Designing a nanobody against a bacterial 4,5-dioxygenase

The target, a bacterial 4,5-dioxygenase: MPEISGYHAHVYFDAETKDLAARICSEARDLFGIDMGRIHERAVGPHPCWSCQLAFGPAQASDVIGWLATHRAGLTVFLHPETGNALQDHRDHAIWMGAQQPLKLDIFE

The starting nanobody, numbered sequentially rather than by an antibody scheme: DVQLVESGGGLVQPGGSLRLSCVASGFTLRHYSMGWVRQAPGKGLEWVSEIDTYGFTDYADSVKGRFAISRDNAKNTLYLQMNRLKPEDTAVYYCARGESILENAKYAGQGTQVTVSS

Predicted starting complex, target first:
């Protein structure tokens, strides 16, 4: 079985929801002591829209996932484990809160 | 425990090259944004470079085109390739984890000295 060494959760947003996404991400960071990435005001990596990454370990996963599910305020969250295989993690191990979005997976080829 | 260990510094003539290494333990390096900062003698910390979790890189204007940040996931190691070195690149170089790495020195190593002089 692949070992899960951590997780990323990406909070998706647009110009109208940027401040909300920043608040959600900074609250999660402060509450759980996890890493918050940049507020990307462009599509980066495989993400089809603006996003901010939260990075956390297996020990925080249960609390962080539960909090995001109940506090995302309608924003889409794309969550995946880190198993060492980025393509599988984004394609096969994806967890969506809200509407699934089309990922640009060709960057993992 | 989280640990970062820098190496690869030394004395080099202007125009020379060095490659710095930063071995991470206690966490999986590729899962976090990582970067390099430096401190010249008698100066404050200066941000040098960052690589995000997807491998996208960013650089301070003063090093852009001369330095290249990279990582080797199998060795849990971050690198900084420094080319066309100048005397003003003389500094102690530190690797660090996270965004705003100047403020997150908690996850920085002891540093490695780079000296560029004739």
């Amino acid at each position: 079985m692949p070992e899960i060494s951590g997780y990323h959760a990406h909070v998706y947003f647009d110009a109208e929801t940027k401040d909300l996404a920043a608040r959600i991400c900074s609250e999660a960071r402060d509450l759980f002591g996890i890493d918050m990435g940049r507020i990307h005001e462009r599509a980066v990596g495989p993400h089809p829209c603006w996003s901010c990454q939260l990075a956390f370990g297996p020990a925080q996963a249960s609390d962080v996932i539960g909090w995001l599910a109940t506090h995302r305020a309608g924003l889409t969250v794309f969550l995946h484990p880190e198993t060492g295989n980025a393509l599988q993690d984004h394609r096969d191990h994806a967890i969506w809160m809200g509407a699934q979005q089309p990922l640009k997976l060709d960057i993992f080829e | 425990d989280v640990q970062l260990v820098e190496s690869g510094g030394g004395l080099v003539q202007p125009g020379g090259s060095l490659r710095l290494s930063c071995v991470a333990s206690g966490f999986t390096l590729r899962h976090y944004s990582m970067g390099w900062v430096r401190q010249a003698p008698g100066k404050g910390l200066e941000w040098v470079s960052e690589i995000d979790t997807y491998g996208f890189t960013d650089y301070a204007d003063s090093v852009k085109g001369r330095f290249a940040i990279s990582r080797d996931n199998a060795k849990n190691t971050l690198y900084l390739q420094m080319n066309r070195l100048k005397p003003e690149d003389t500094a102690v170089y530190y690797c660090a984890r996270g965004e705003s790495i100047l403020e997150n020195a908690k996850y920085a190593g002891q540093g490695t000295q780079v000296t560029v002089s004739s």

Every structure here, and the effect of every substitution, is computed rather than measured.

1. Binder His31 hydrogen-bonds to target Ser5, His8 and Glu82, while binder Ser33 has no lasting contact. Do H31R and S33E leave predicted affinity intact? It actually increases, and both are kept. Arg31 still meets target His8 and Glu82 and now bonds to the backbone of target Tyr7 and Phe56. Glu33 hydrogen-bonds to target His40 and the Arg38 backbone, a bond that binder Glu99 gives up. Longer reach probably helps, though neither substitution can take sole credit.

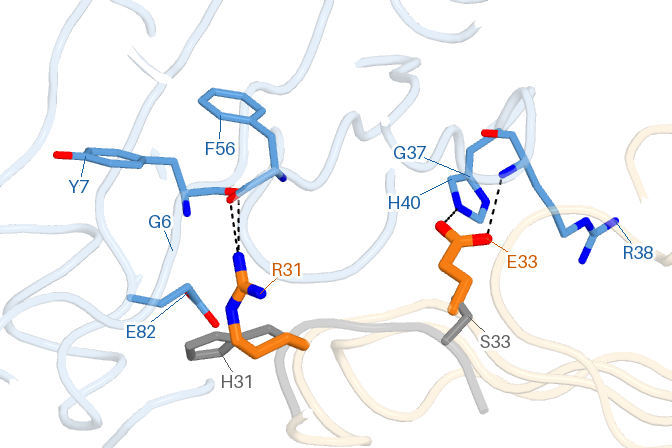
H31R and S33E, with old side chains gray, new ones orange, and target residues including Arg38, His40 and Glu82 blue. Dashes in these pictures mark polar contacts in a single prediction; the description keeps to bonds found in a majority of the models.

2. Binder Arg31 lies against target Gly6 and Glu82 and bonds to the target backbone. What is the predicted verdict on R31S? Neutral, so Arg31 stays. Serine loses the bonds to target Tyr7 and Phe56, but hydrogen-bonds to Glu82 and preserves the backbone bond to His8. Arginine's length and charge therefore seem dispensable here.

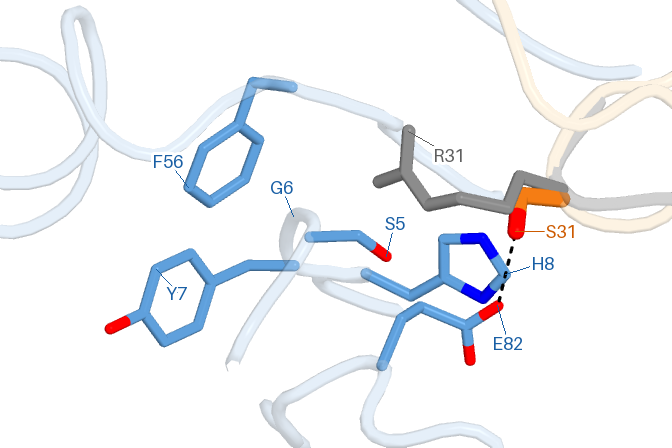
R31S beside target Tyr7, His8, Phe56 and Glu82.

3. Binder Glu99 forms a salt bridge with target Arg29, which binder Asn104 only grazes. Is the E99K, N104T variant predicted to bind worse than the running best? Yes, it is worse, and is dropped. Lys99 retains the contacts with target Met36 and Gly37 but loses the bridge, and Thr104 finds no partner. Placing a positive charge near an arginine is a plausible cause.

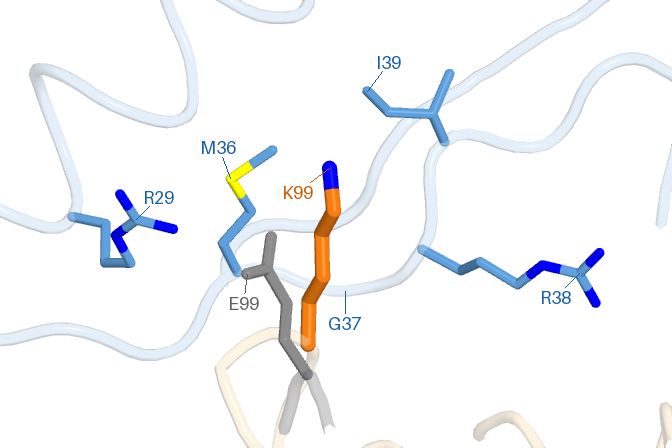
E99K near target Arg29, Met36 and Gly37.

4. Binder Tyr54 hydrogen-bonds to target His10, His47 and His90. Binder Asp52 brushes target His40 and Val44, and binder Asp58 pairs with target Arg38. Is the effect of D52E, Y54W and D58Y on predicted affinity positive, negative or null? Strongly negative, and none is kept. The variant cannot be placed reliably on the target. Tryptophan is bulkier than tyrosine and lacks its hydroxyl, so it may fit the histidines poorly, but the other substitutions could also be responsible.

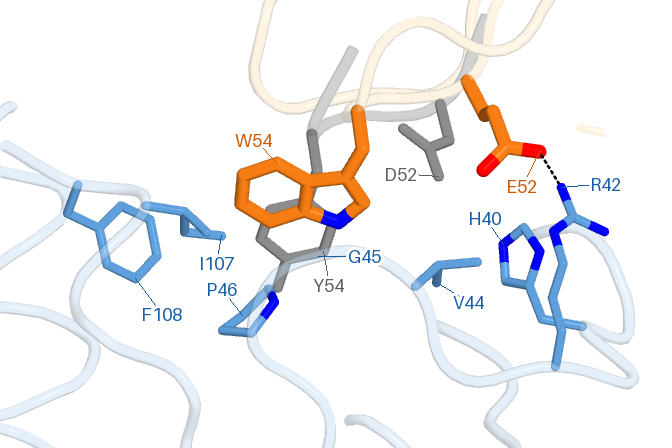
Y54W and D52E with target His40, Val44, Pro46 and Phe108.

5. Binder Arg31 rests against target Glu82, and binder Lys106 bonds to the backbone of target Gly33. Do R31E and K106R leave modelled affinity intact? Yes, and the running best stands. Glu31 sits near the like charge of target Glu82 but bonds to Ser5 and His8, while Arg106 holds no contact. Position 31 may tolerate charge reversal because its bond to target His8 uses the backbone.

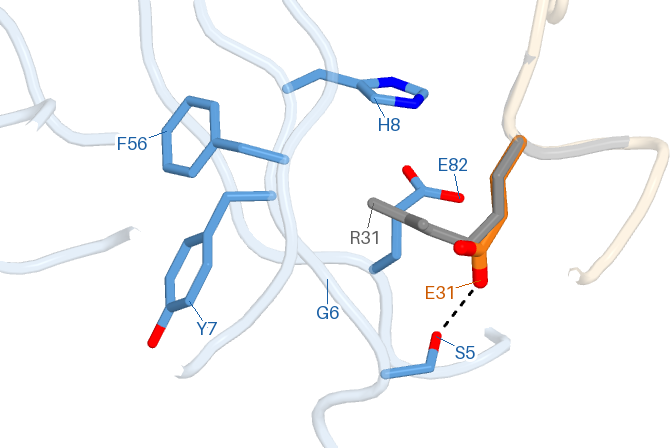
R31E beside target Ser5, His8 and Glu82.

6. Binder Phe56 leans on target Val44. What is the computed verdict on F56D? Beneficial, and it is carried forward. Asp56 still touches Val44 and adds a salt bridge to target Arg42, although binder Asp58 no longer presses against target Arg38. This lone substitution suggests that a complementary charge is worth more here than an aromatic ring.

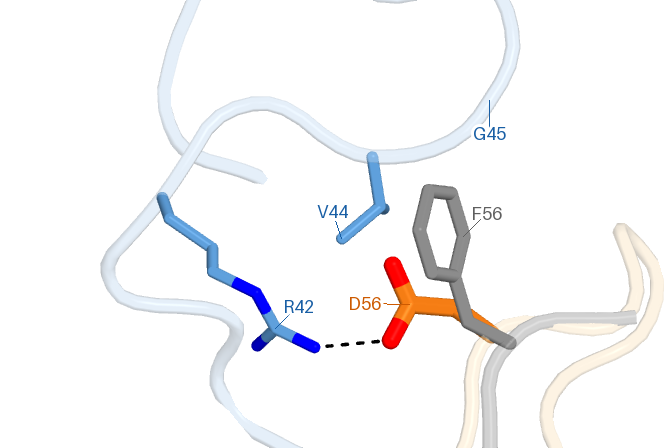
F56D with target Arg42, Val44 and Gly45.

7. Binder Asp52 skims target His40 and Val44, as binder Gly98 does target Asp35 and Met36. Is the D52Y, G98Y variant expected to bind worse than the running best? Yes, far worse, and it is discarded. No dependable binding arrangement emerges. Both original residues are small and already close to the target, so there may be no room for a ring at one or both sites.

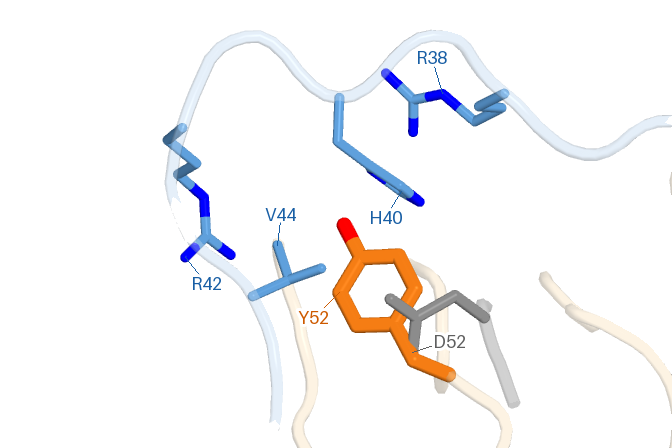
D52Y with target Arg38, His40, Arg42 and Val44.

8. Binder Asp52 lightly touches target His40 and Val44, while binder Leu102 and Lys106 currently have no stable partners. Is the predicted effect of D52N, L102Y and K106R positive, negative or null? Positive, and all three join the running best. Tyr102 settles against target Arg38, Asn52 keeps the same light touch, and Arg106 remains free. The tyrosine contact is a plausible source of the gain, though removing the charge at 52 could also matter.

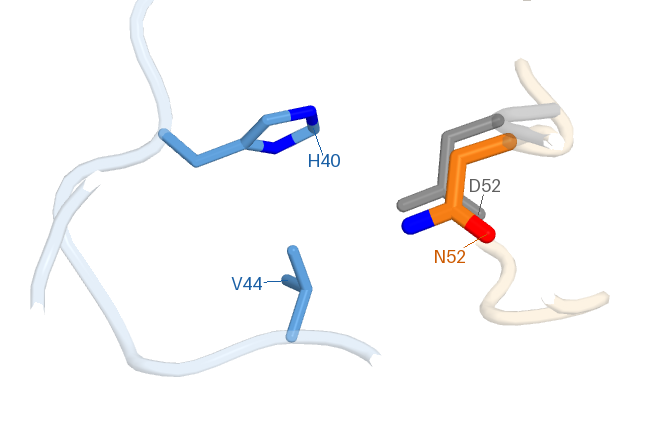
D52N beside target His40 and Val44.

9. Binder Arg31 and Glu50 form salt bridges with target Glu82 and Arg38, respectively, and binder Glu33 bonds to target His40 and Arg38. Do R31D, E33D and E50T leave predicted affinity intact? No, it drops sharply, and the variant is set aside with no trustworthy model of its complex. All three side chains become shorter and two change charge, so several polar links probably fail together.

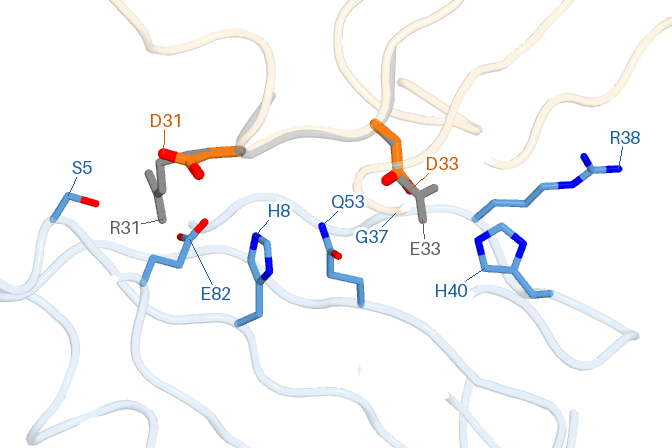
R31D and E33D laid onto the earlier design's pose, with target Arg38, His40 and Glu82.

10. Binder Ala105 makes no consistent contact with the target. What is the predicted verdict on A105L? Neutral, so alanine stays. Leucine makes none either, and extra hydrophobic surface presumably earns nothing without a surface to meet.

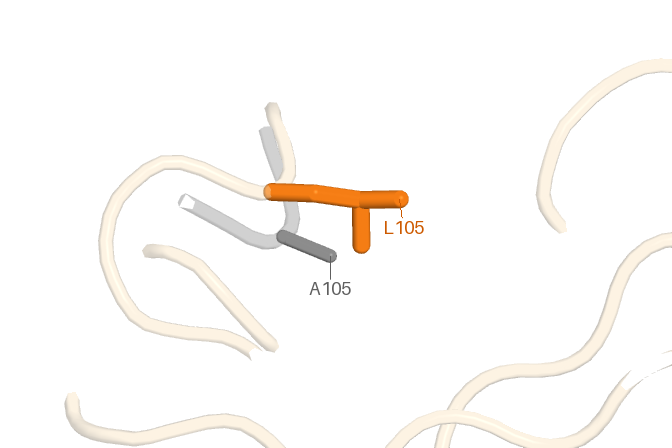
A105L, with no target residue close enough to draw.

11. Binder Arg31 pairs with target Glu82, binder Glu33 bonds to target His40 and Arg38, and binder Asn52 grazes target His40 and Val44. Is the R31H, E33S, N52E variant predicted to bind worse than the running best? Yes, much worse, and it is rejected. Its placement on the target is uncertain. Undoing the first variant's gain probably contributes, and the longer, charged Glu52 may add crowding.

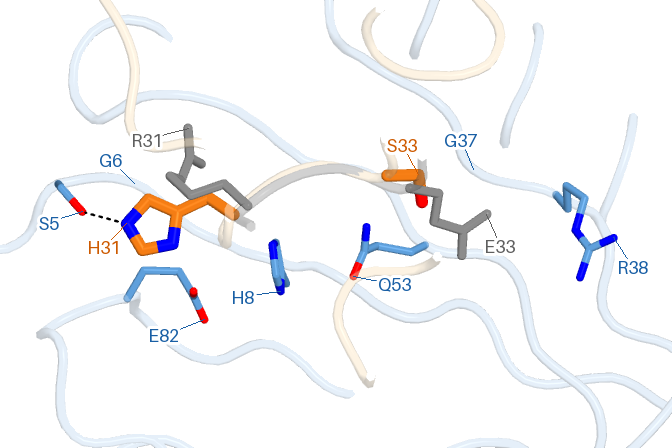
R31H and E33S with target His8, Arg38 and Glu82.

12. Neither Arg30 nor Ala105 of the binder engages the target steadily. Is the effect of R30S and A105L on computed affinity positive, negative or null? Null, and neither is adopted. Ser30 and Leu105 are equally unengaged, which suggests that both positions lie outside the working interface.

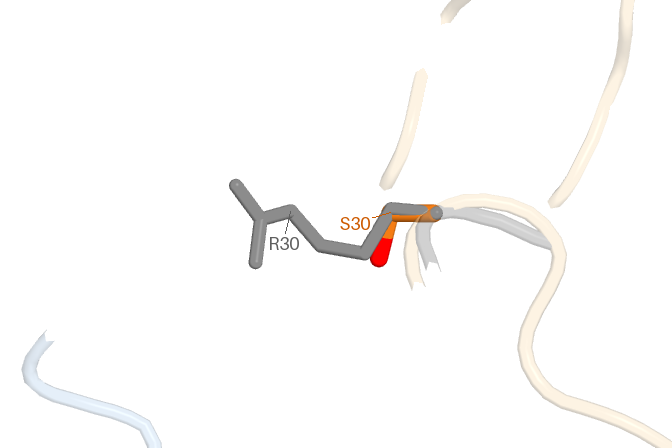
R30S, with no target residue near enough to show.

13. Binder Thr53 touches target His8 and hydrogen-bonds to target Gln53, while binder Asp58 and Tyr102 both meet target Arg38. Do T53N, D58L and Y102N leave predicted affinity intact? Yes, and the running best is unchanged. Asn53 keeps the hydrogen bond but leaves His8, Leu58 replaces a salt bridge with packing against Arg38, and Asn102 loses contact. The contacts do not readily explain why these losses cost so little.

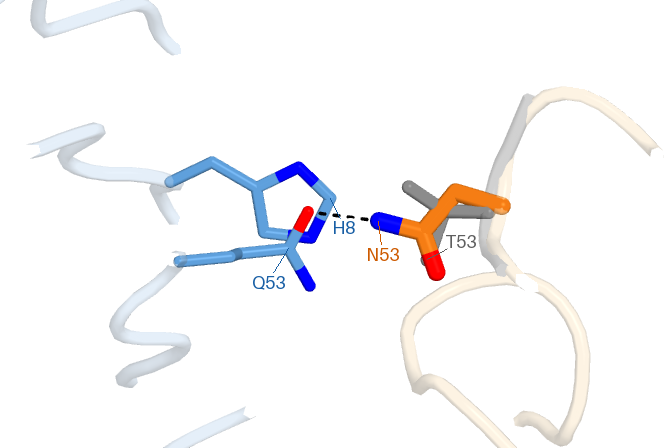
T53N beside target His8 and Gln53.

14. Binder Glu99 has a salt bridge to target Arg29 and a backbone bond to target Met36, while binder Glu103 and Asn104 lack regular partners. What is the modelled verdict on E99Y, E103G and N104G? Beneficial, and all three are kept. Tyr99 and Gly103 only brush the target, and Gly104 stays clear. However, binder Tyr102 leaves target Arg38 to lie against Ala22 and form a backbone bond with Arg29, and binder Glu33 gains packing against target His40. The flexible glycines may let the loop settle into a better position.

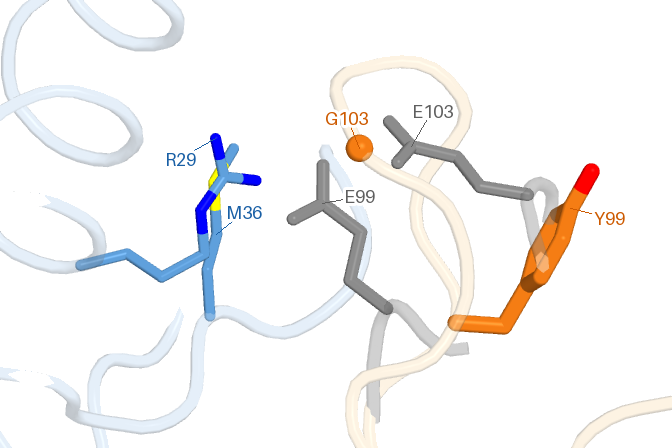
E99Y and E103G near target Arg29 and Met36.

15. Binder Arg30 still has no persistent target contact. Is the R30S variant predicted to bind worse than the running best? No, it is equivalent, and Arg30 remains. Serine also finds no partner, so the positive charge here appears to contribute little.

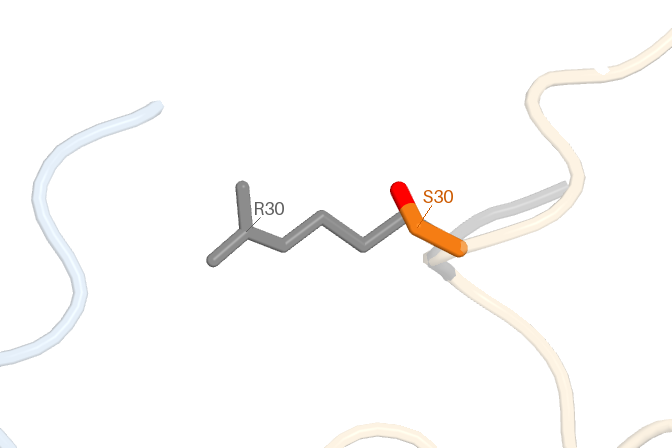
R30S, with no target residue within drawing range.

16. Binder Asp56 now bonds to the backbone of target Gly45, and binder Tyr102 rests on target Ala22 and Ile39. Binder Arg106 now bonds to the backbone of target Gly33 and Ile34 and pairs with Asp35. Is the effect of D56F, Y102L and R106K on predicted affinity positive, negative or null? Heavily negative, so the running best stands. Phe56 lies against Gly45 without the hydrogen bond, and Leu102 and Lys106 both disengage. Lysine keeps the charge but may be unable to replace arginine's spread of hydrogen bonds, though each substitution's share is unknown.

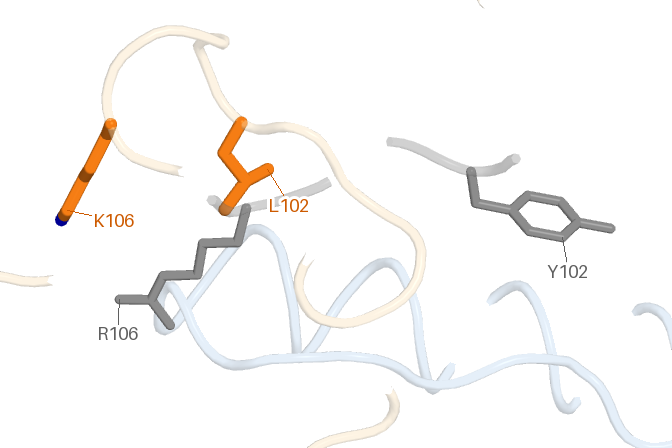
Y102L and R106K, with the old binder laid onto the new pose and no target residue close enough to draw.

17. Binder Tyr32 lies on target Asp35 and Ala55, binder Asn52 skims target His40 and Val44, and binder Asp58 now pairs with target Arg42. Do Y32W, N52I and D58S leave expected affinity intact? No, it drops, and none is retained. Trp32 keeps the same partners, Ile52 presses on Val44, and Ser58 trades the salt bridge for a hydrogen bond. Binder Glu33 also loses packing against target His40, and binder Thr53 its bond to target Gln53. Added bulk may be disturbing these neighbors.

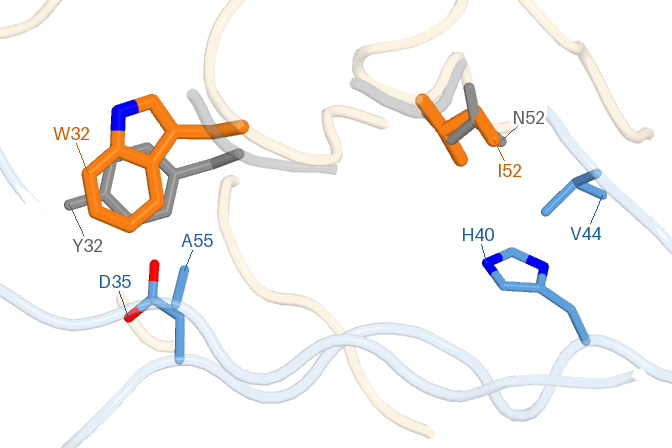
Y32W and N52I with target Asp35, His40, Val44 and Ala55.

18. Binder Arg31 pairs with target Glu82, binder Tyr99 grazes target Gly37 and Arg38, and binder Tyr102 meets target Ala22, Arg29 and Ile39. What is the predicted verdict on R31I, Y99E and Y102L? Severely detrimental, and the variant is dropped. Ile31 loses its salt bridge, Leu102 detaches, and binder Glu33, Trp47 and Asp58 each lose an interaction. New salt bridges from binder Glu99 and Arg30 to target Arg29 and Glu82 do not compensate. Since position 31 tolerates serine and glutamate, the changes at 99 and 102 are the likelier cause.

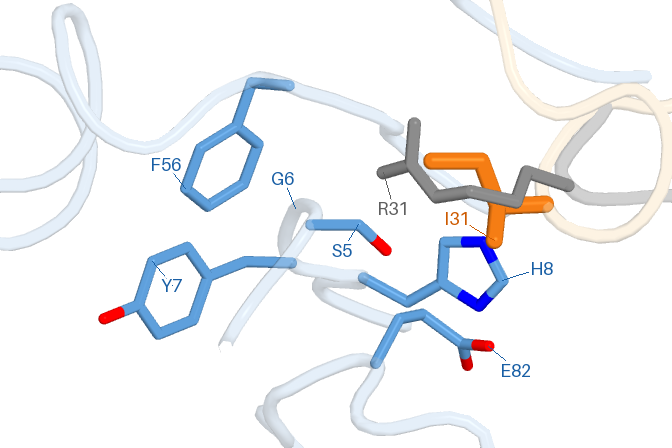
R31I beside target Ser5, His8 and Glu82.

The overall best is variant 14, predicted to bind far better than the starting design. It carries H31R, S33E, D52N, F56D, E99Y, L102Y, E103G, N104G and K106R.

Its sequence: DVQLVESGGGLVQPGGSLRLSCVASGFTLRRYEMGWVRQAPGKGLEWVSEINTYGDTDYADSVKGRFAISRDNAKNTLYLQMNRLKPEDTAVYYCARGYSIYGGARYAGQGTQVTVSS

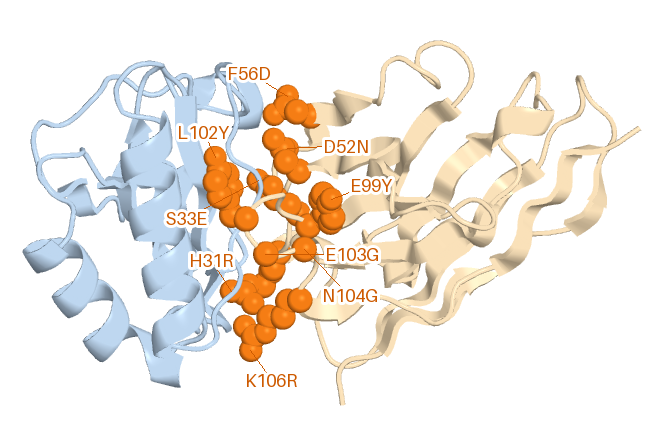
The final complex, with the target pale blue, the binder pale orange and side chains that differ from the start as orange spheres.

The predictions favor a binder that complements this target's charges. Acidic residues at binder positions 33, 50, 56 and 58 face the target stretch containing Arg38, His40 and Arg42, and of these only Asp56 is shown to help on its own. Binder Arg97 and Arg106 meet target Asp35. Tyrosines supply much of the packing: binder Tyr54 among target His10, His47 and His90, binder Tyr32 on target Ala55, and binder Tyr102, followed by two glycines, on target Ala22 and Ile39. Binder position 53 suits a small polar side chain that can bond to target Gln53. Position 31 accepts arginine, serine or glutamate, and the substitutions tried at 30 and 105 make little difference.

Judging from combined substitutions, the predictions disfavor larger side chains at binder positions 52 and 98, tryptophan at 54, lysine at 99, shorter side chains at 33 and 50, and giving up Tyr102 or Arg106 once their loop lies against the target.